User: I'd like to learn what makes a nanobody better against one target, a response regulator receiver protein from Sediminispirochaeta. These are the two chains.

Target sequence: MQTFILVEPNELFRLGLTLLFRSVGCEVFPVSSGGAAVALMYSREFYDGILMNSNLRTGVNAADAVSMIRSFSQVPILLFDATFHVRPYDSFCCESMPF

Starting nanobody: QVQLQESGGGLVQAGGSLRLSCAASGRTFSIVAMGWFRQAPGKEREFVAAIWRRINFTKYVDSVKGRFTISRDNSKNTVYLEMNSLKPEDTAVYYCGALLNLELDFTRPEYINYWGQGTQVTVSS

Here is the predicted structure of the unmutated complex.
Amino acid sequence: MQTFILVEPNELFRLGLTLLFRSVGCEVFPVSSGGAAVALMYSREFYDGILMNSNLRTGVNAADAVSMIRSFSQVPILLFDATFHVRPYDSFCCESMPF
Amino acid sequence: QVQLQESGGGLVQAGGSLRLSCAASGRTFSIVAMGWFRQAPGKEREFVAAIWRRINFTKYVDSVKGRFTISRDNSKNTVYLEMNSLKPEDTAVYYCGALLNLELDFTRPEYINYWGQGTQVTVSS
Repeated sequence: MQTFILVEPNELFRLGLTLLFRSVGCEVFPVSSGGAAVALMYSREFYDGILMNSNLRTGVNAADAVSMIRSFSQVPILLFDATFHVRPYDSFCCESMPF
Repeated sequence: QVQLQESGGGLVQAGGSLRLSCAASGRTFSIVAMGWFRQAPGKEREFVAAIWRRINFTKYVDSVKGRFTISRDNSKNTVYLEMNSLKPEDTAVYYCGALLNLELDFTRPEYINYWGQGTQVTVSS
């Protein structure tokens, strides 16, 4: 079972994506901010990846959130926007996502 | 429940250097980030630099990048601001701030939970 953190500020979109990924057998940990994603990773739980909206409207922006995560983890990070334009942030994120 | 004490301010000539310190006491375990704001007379308090306590992440306002360096000594619950190549426009009261919530942006002064009393930095031409 693959396990992801989903960072999506929009409540309805966050719920929809969560239900979609769970319906295909993924474990999803949805959060509304980059800081909350950092807090989840600080618990030392293993995650296969992070899915992050490239436009984080509250808290730190997406670039800062990625920098915070990279200060202690090499977890794959995929950035997406409202049009589902998915971009890997670094060279270690090579797997296709189902959406 | 958290007290912040700044030190190291003073008068310095343009091009000079100063090192500010901010020591935290009280319930310091809850602090997630510390840093510096500054306020010139008649202006709003503006973000300068921040360092997160448990991760290697720092942030600076663009006007000080390359000149100022923020660092921490966790054993002393203290953060430092090394200010080099000082300019007259750096003249301000510098305030230490502490943030308790990782979900909030340190650069917004309304999110800061605790403030120090401030230390004056004056840069003469």

How does the starting design sit?

Advisor: One caution first: nobody has measured any binding here, and the structures and the outcomes alike are computed. Residues are numbered straight along each chain.

In the model, two binder loops do the work. In CDR2, Trp52 and Ile55 rest on the target's Met68, and Ile55 also reaches Phe72. Arg54 lies against Tyr42 and hydrogen-bonds to it through its own backbone. Phe57 covers Asp64, Ser67 and Met68, while Lys59 forms a salt bridge with Asp64. In CDR3, Leu102 sits on Gly35, Val38 and Ala39, Glu103 on Ala36, and Asp105 on Gly59.

User: Start at the edge of CDR2. Does asparagine 56 to aspartate make the association less stable?

Advisor: No, predicted stability is about the same, so the starting design remains the best design so far. Asn56 only grazes the target's Ser71, and Asp56 does likewise. With so little contact, the added negative charge probably has little to act on.

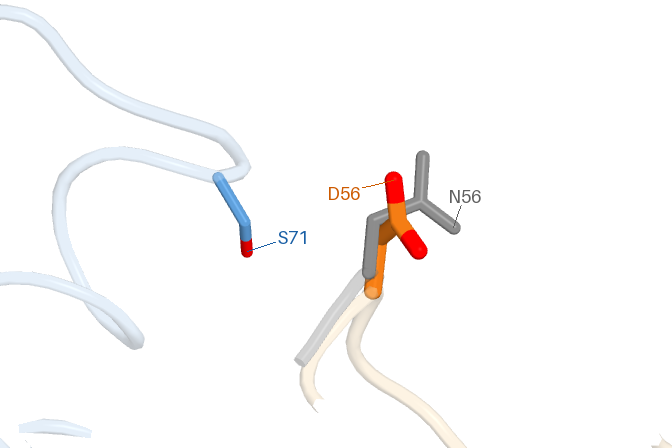
Asparagine 56 to aspartate near the target's Ser71, with the old side chain gray, the new one orange and the target blue. Each close-up shows one of several predicted models, with close polar atoms joined by dashes; only those that persist from model to model count as bonds in the text.

User: Which direction does binding move with a triple mutant: arginine 54 to aspartate, isoleucine 55 to methionine and phenylalanine 57 to tyrosine?

Advisor: Downward, by prediction, so the start is kept. The model no longer places the complex with confidence, leaving no new contacts to compare. All three residues touch the target in the start, at Tyr42, Met68, Phe72, Asp64 and Ser67, and this mutant can't say which replacement matters most.

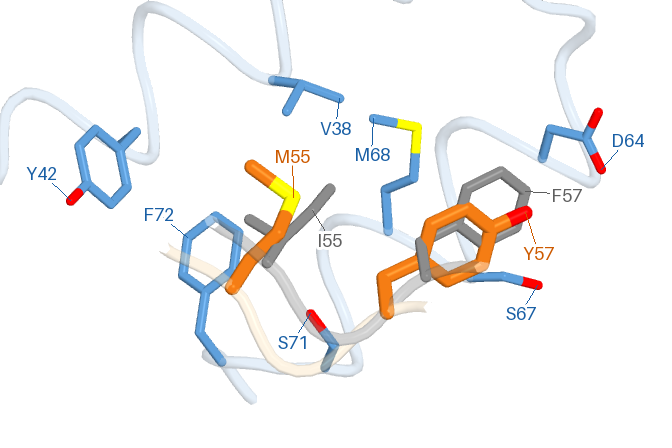
Isoleucine 55 to methionine and phenylalanine 57 to tyrosine, with target residues including Tyr42, Asp64, Met68 and Phe72.

User: With arginine 54 to tyrosine, glutamate 103 to leucine and leucine 104 to phenylalanine, does the binder become less sticky?

Advisor: Yes, much less sticky in the prediction, and the start stays in place. Again no dependable arrangement emerges. Arg54 and Glu103 had contacts with Tyr42 and Ala36, whereas Leu104 merely brushed Gly59. Swapping Glu103 for leucine also removes a negative charge, but the harm can't be assigned to any one replacement.

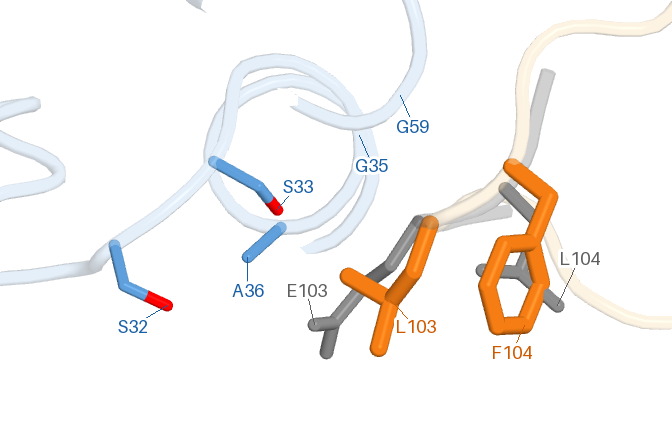
Glutamate 103 to leucine and leucine 104 to phenylalanine, near the target's Ser32, Ser33, Gly35, Ala36 and Gly59.

User: Categorise this mutant: arginine 54 to lysine, isoleucine 55 to phenylalanine, leucine 102 to serine.

Advisor: Affinity-reducing, as predicted, so nothing is carried forward. The model gives no reliable pose. Serine is smaller and more polar than the leucine that covered Gly35, Val38 and Ala39, which may contribute, but the three replacements aren't separated.

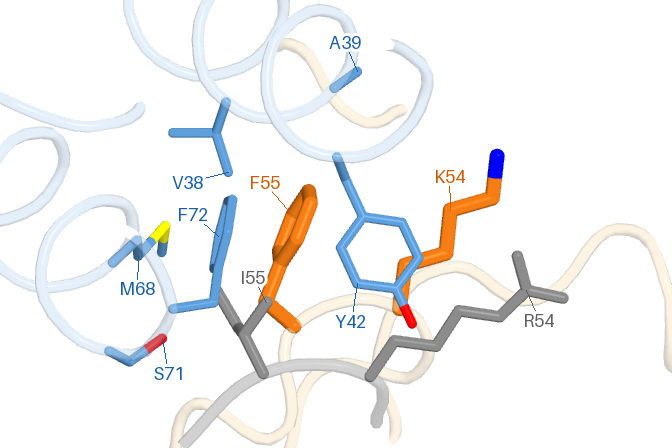
Arginine 54 to lysine and isoleucine 55 to phenylalanine, with target residues including Val38, Tyr42, Met68 and Phe72.

User: Take position 57 alone. Is the effect of phenylalanine 57 to leucine positive, negative or null?

Advisor: Strongly negative in the prediction; Phe57 stays. It lies over Asp64, Ser67 and Met68, and with leucine the modelled complex loses its definition. Leucine is greasy but has no aromatic ring, so the ring itself probably matters here.

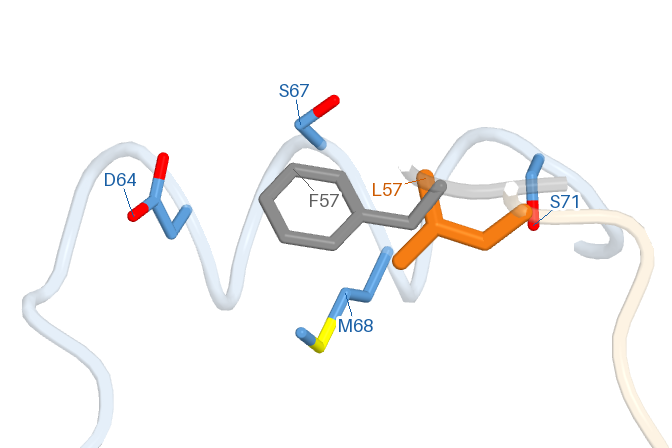
Phenylalanine 57 to leucine beside the target's Asp64, Ser67, Met68 and Ser71.

User: What if the ring is kept, with phenylalanine 57 to tyrosine? Stronger or weaker?

Advisor: Weaker, the prediction says, though the drop is smaller than with leucine. Phe57 remains. Tyrosine keeps the ring but adds a polar hydroxyl, which may suit this spot poorly. With no confident placement, the contacts can't confirm that.

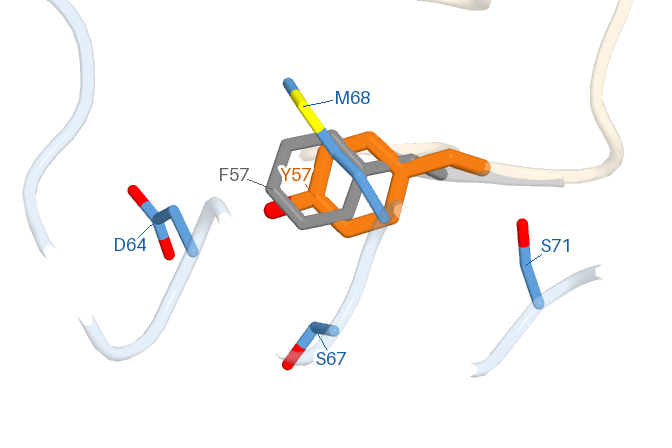
Phenylalanine 57 to tyrosine beside the target's Asp64, Ser67, Met68 and Ser71.

User: Does arginine 54 to threonine, on its own, make the association less stable?

Advisor: Yes, it is predicted to be less stable, and Arg54 is retained. This side chain lies along the target's Tyr42. Threonine is much shorter and uncharged, so it likely covers less of that ring; the modelled pose is too uncertain to show what replaces the contact.

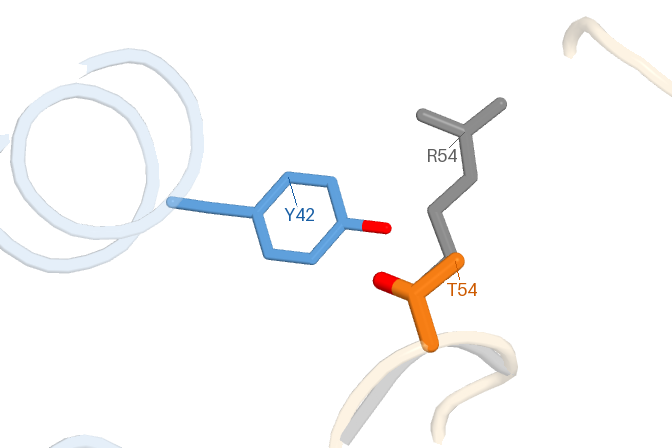
Arginine 54 to threonine, facing the target's Tyr42.

User: Which way does binding move with phenylalanine 57 to valine?

Advisor: Far downward, according to the prediction, so the start still leads. Valine is smaller than leucine and also lacks a ring. It probably can't cover Asp64, Ser67 and Met68 as phenylalanine does, and the model finds no convincing pose.

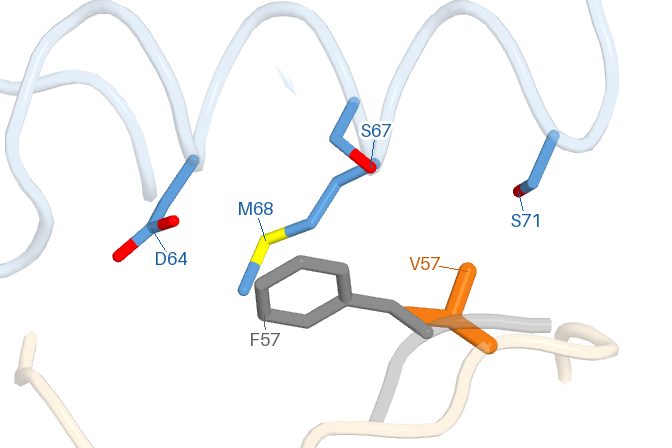
Phenylalanine 57 to valine beside the target's Asp64, Ser67, Met68 and Ser71.

User: With arginine 54 to glutamine, lysine 59 to valine and glutamate 103 to glutamine, is the binder less sticky?

Advisor: Yes, far less sticky by prediction, and the start is unchanged. One loss is certain chemistry: valine has no charge, so it can't form Lys59's salt bridge with the target's Asp64. How much of the fall that explains is unknown, since two other contacting residues change too.

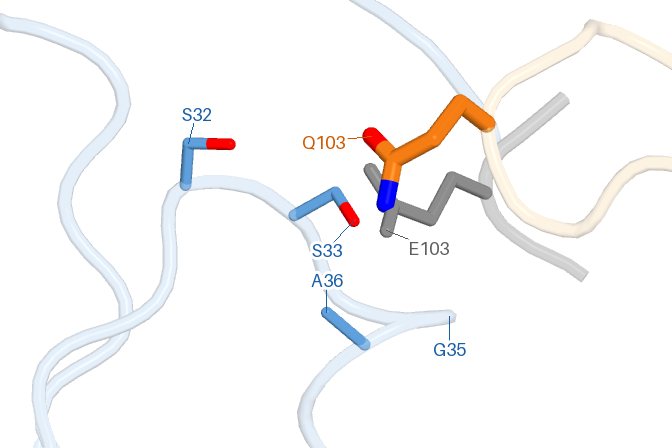
Glutamate 103 to glutamine, laid onto the earlier design's pose, near the target's Ser32, Ser33, Gly35 and Ala36.

User: Categorise asparagine 56 to arginine, phenylalanine 57 to asparagine and leucine 104 to glycine.

Advisor: Strongly affinity-reducing, again a prediction, so the start holds. Asparagine at 57 is small and polar where a ring had covered Met68, which fits the losses seen with leucine and valine. Still, the other two replacements may share the blame.

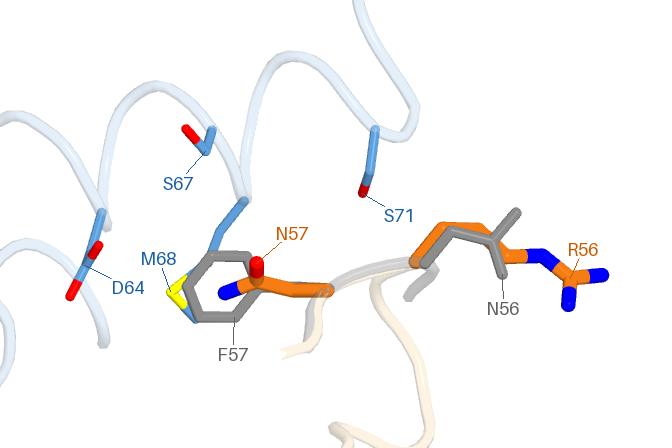
Asparagine 56 to arginine and phenylalanine 57 to asparagine, laid onto the earlier design's pose, near the target's Asp64, Ser67, Met68 and Ser71.

User: Now CDR3. Is the effect of leucine 102 to asparagine positive, negative or null?

Advisor: Positive, as modelled, and Asn102 is carried forward into the best design so far. Oddly, residue 102 itself touches less: it keeps Gly35 but leaves Val38 and Ala39. Meanwhile Ile55 gains Val38, and Glu103 gives up Ala36 for a hydrogen bond to Ser32. The benefit may therefore come from these neighbours resettling.

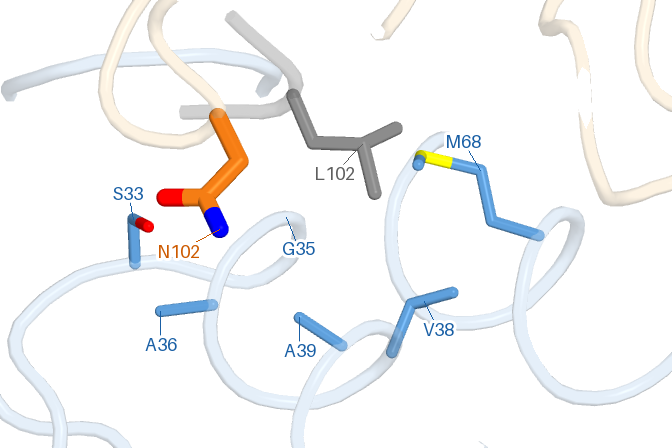
Leucine 102 to asparagine, with target residues including Ser33, Gly35, Val38 and Ala39.

User: On that new background, would isoleucine 55 to proline give a stronger or weaker binder?

Advisor: Weaker, in the prediction, so Ile55 stays. Pro55 still meets the target's Met68 and Phe72 and gains Tyr42, but loses Val38. That is one contact exchanged for another, and it doesn't clearly explain the drop.

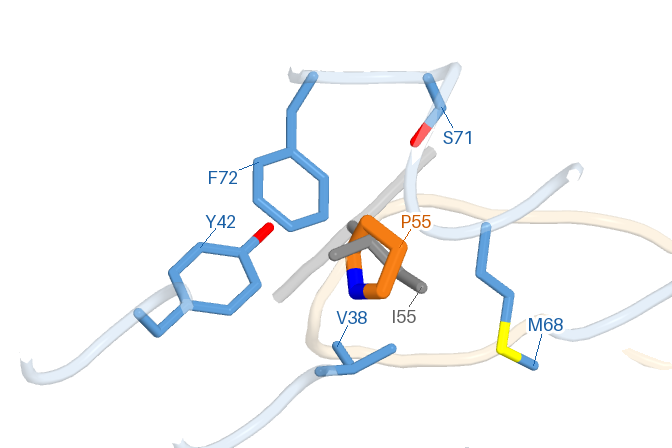
Isoleucine 55 to proline, near the target's Val38, Tyr42, Met68, Ser71 and Phe72.

User: Does a CDR3 trio, asparagine 102 to valine, glutamate 103 to aspartate and aspartate 105 to asparagine, make the association less stable?

Advisor: No, the association is predicted to become more stable, and all three replacements are carried forward. Val102 touches Ala36 as well as Gly35. Asp103 keeps a hydrogen bond to Ser33 and now rests against it, though the one to Ser32 goes. Asn105 holds the same contacts with Gly59 and Val60. Greasy valine plausibly suits Ala36, but the trio can't be split.

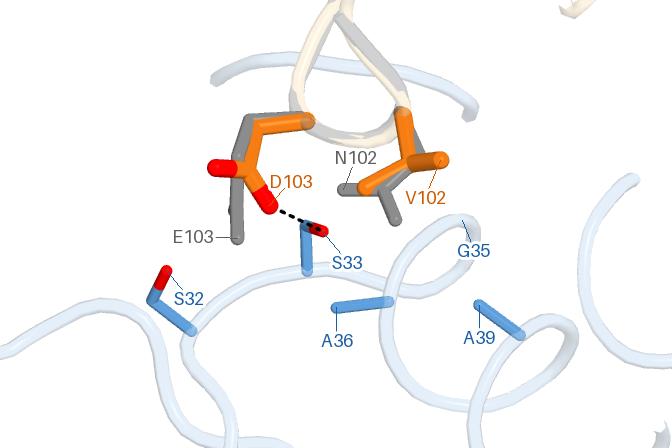
Asparagine 102 to valine and glutamate 103 to aspartate, near the target's Ser32, Ser33, Gly35, Ala36 and Ala39.

User: Back to 57. Which direction does phenylalanine 57 to tryptophan take binding?

Advisor: Nowhere; it is predicted to stay flat, and Phe57 is kept. Trp57 covers the same Asp64, Ser67 and Met68 and adds a hydrogen bond to Ser67. Keeping a broad aromatic surface probably preserves binding, yet the extra bond brings no visible gain.

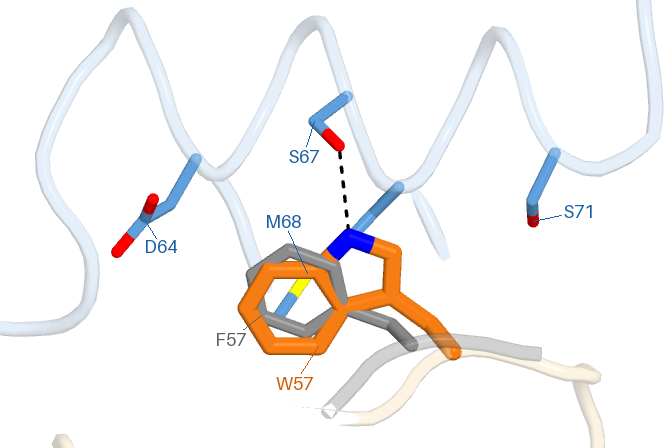
Phenylalanine 57 to tryptophan beside the target's Asp64, Ser67, Met68 and Ser71.

User: With isoleucine 55 to leucine, valine 102 to aspartate and leucine 104 to arginine, is the binder less sticky?

Advisor: Yes, far less sticky in the prediction, so the best design so far is unchanged. The pose is lost. A charged aspartate beside nonpolar Gly35 and Ala36 is a plausible problem, but the mutant doesn't isolate it.

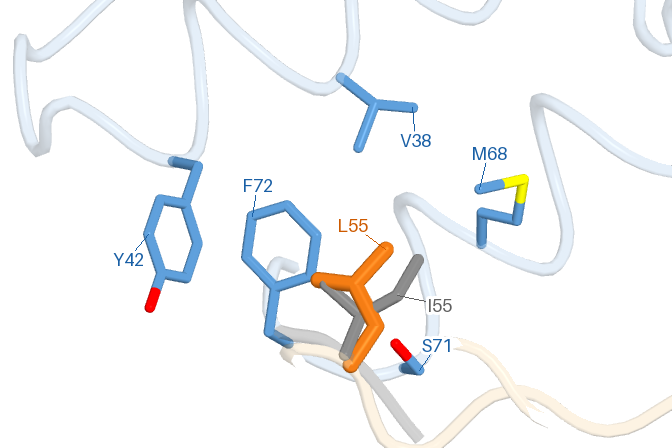
Isoleucine 55 to leucine, near the target's Val38, Tyr42, Met68, Ser71 and Phe72.

User: Categorise arginine 53 to leucine, isoleucine 55 to proline and phenylalanine 57 to tryptophan together.

Advisor: Affinity-enhancing, by prediction, and all three are carried forward. Residue 53 has no steady target contact before or after. Pro55 touches Tyr42 and Phe72 but gives up Val38 and Met68; Trp57 again bonds to Ser67. Elsewhere, Trp52 reaches Val60 and Asn105's side chain bonds to Gly59's backbone, which may help. Since proline alone looked worse and tryptophan alone neutral, the gain belongs to the combination.

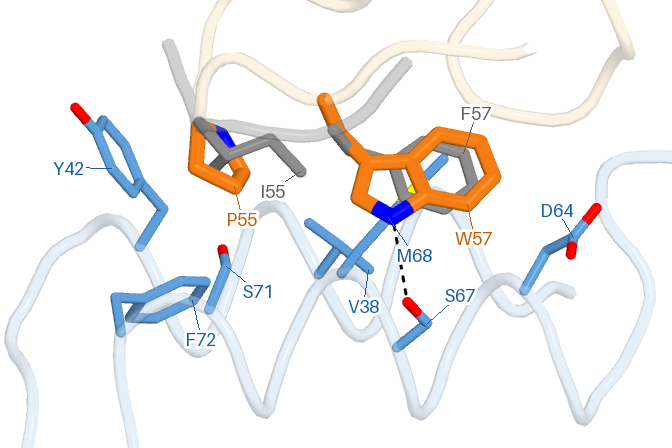
Isoleucine 55 to proline and phenylalanine 57 to tryptophan, with target residues including Tyr42, Asp64, Ser67 and Phe72.

User: Is the effect of tryptophan 52 to valine, arginine 54 to leucine and valine 102 to serine positive, negative or null?

Advisor: Strongly negative, as predicted, so none is adopted. Val52 loses Val60 and only skims Met68, and Ser102 just grazes Gly35 and Ala36. Leu54 still covers Tyr42. Lys59, Asp103 and Leu104 pick up contacts, but these apparently don't make up for the smaller side chains at 52 and 102.

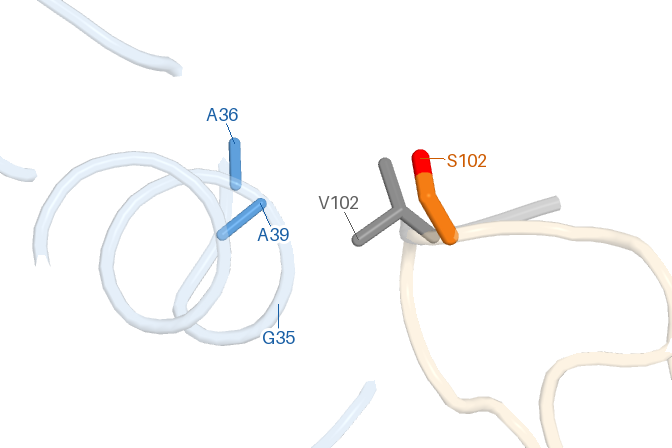
Valine 102 to serine, near the target's Gly35, Ala36 and Ala39.

User: So which design ends up best?

Advisor: The one carrying Leu53, Pro55, Trp57, Val102, Asp103 and Asn105. It is predicted to bind far better than the start, with a confidently modelled interface.

Final nanobody: QVQLQESGGGLVQAGGSLRLSCAASGRTFSIVAMGWFRQAPGKEREFVAAIWLRPNWTKYVDSVKGRFTISRDNSKNTVYLEMNSLKPEDTAVYYCGALLNVDLNFTRPEYINYWGQGTQVTVSS

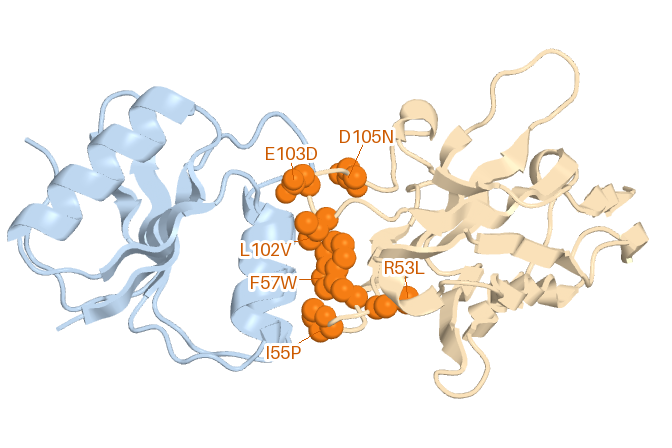
The whole final complex, target pale blue and binder pale orange, with side chains that differ from the start as orange spheres.

User: What does this target want from a binder?

Advisor: The predictions favor a broad aromatic at 57, over Asp64, Ser67 and Met68. Phenylalanine and tryptophan both serve; tyrosine is worse, and leucine or valine much worse. They also favor a long side chain at 54 against Tyr42: threonine alone weakens binding, and Arg54 is never bettered, though its other replacements were tried only in groups.

Lys59 is worth keeping for its charge pairing with Asp64, and Trp52 for its cover of Met68 and Val60, though each was replaced only alongside other residues. At 102, asparagine improves on leucine, and valine belongs to a better trio; serine and aspartate appear only in failing groups. An acid at 103 can bond to Ser33, and asparagine at 105 to Gly59's backbone, but neither has been tested alone.

Position 55 depends on its surroundings: proline hurts alone yet sits in the best design. Position 56 tolerates aspartate. Avoid shrinking the ring at 57, and be wary of changing several contacting residues at once, which often costs the predicted pose and hides the cause.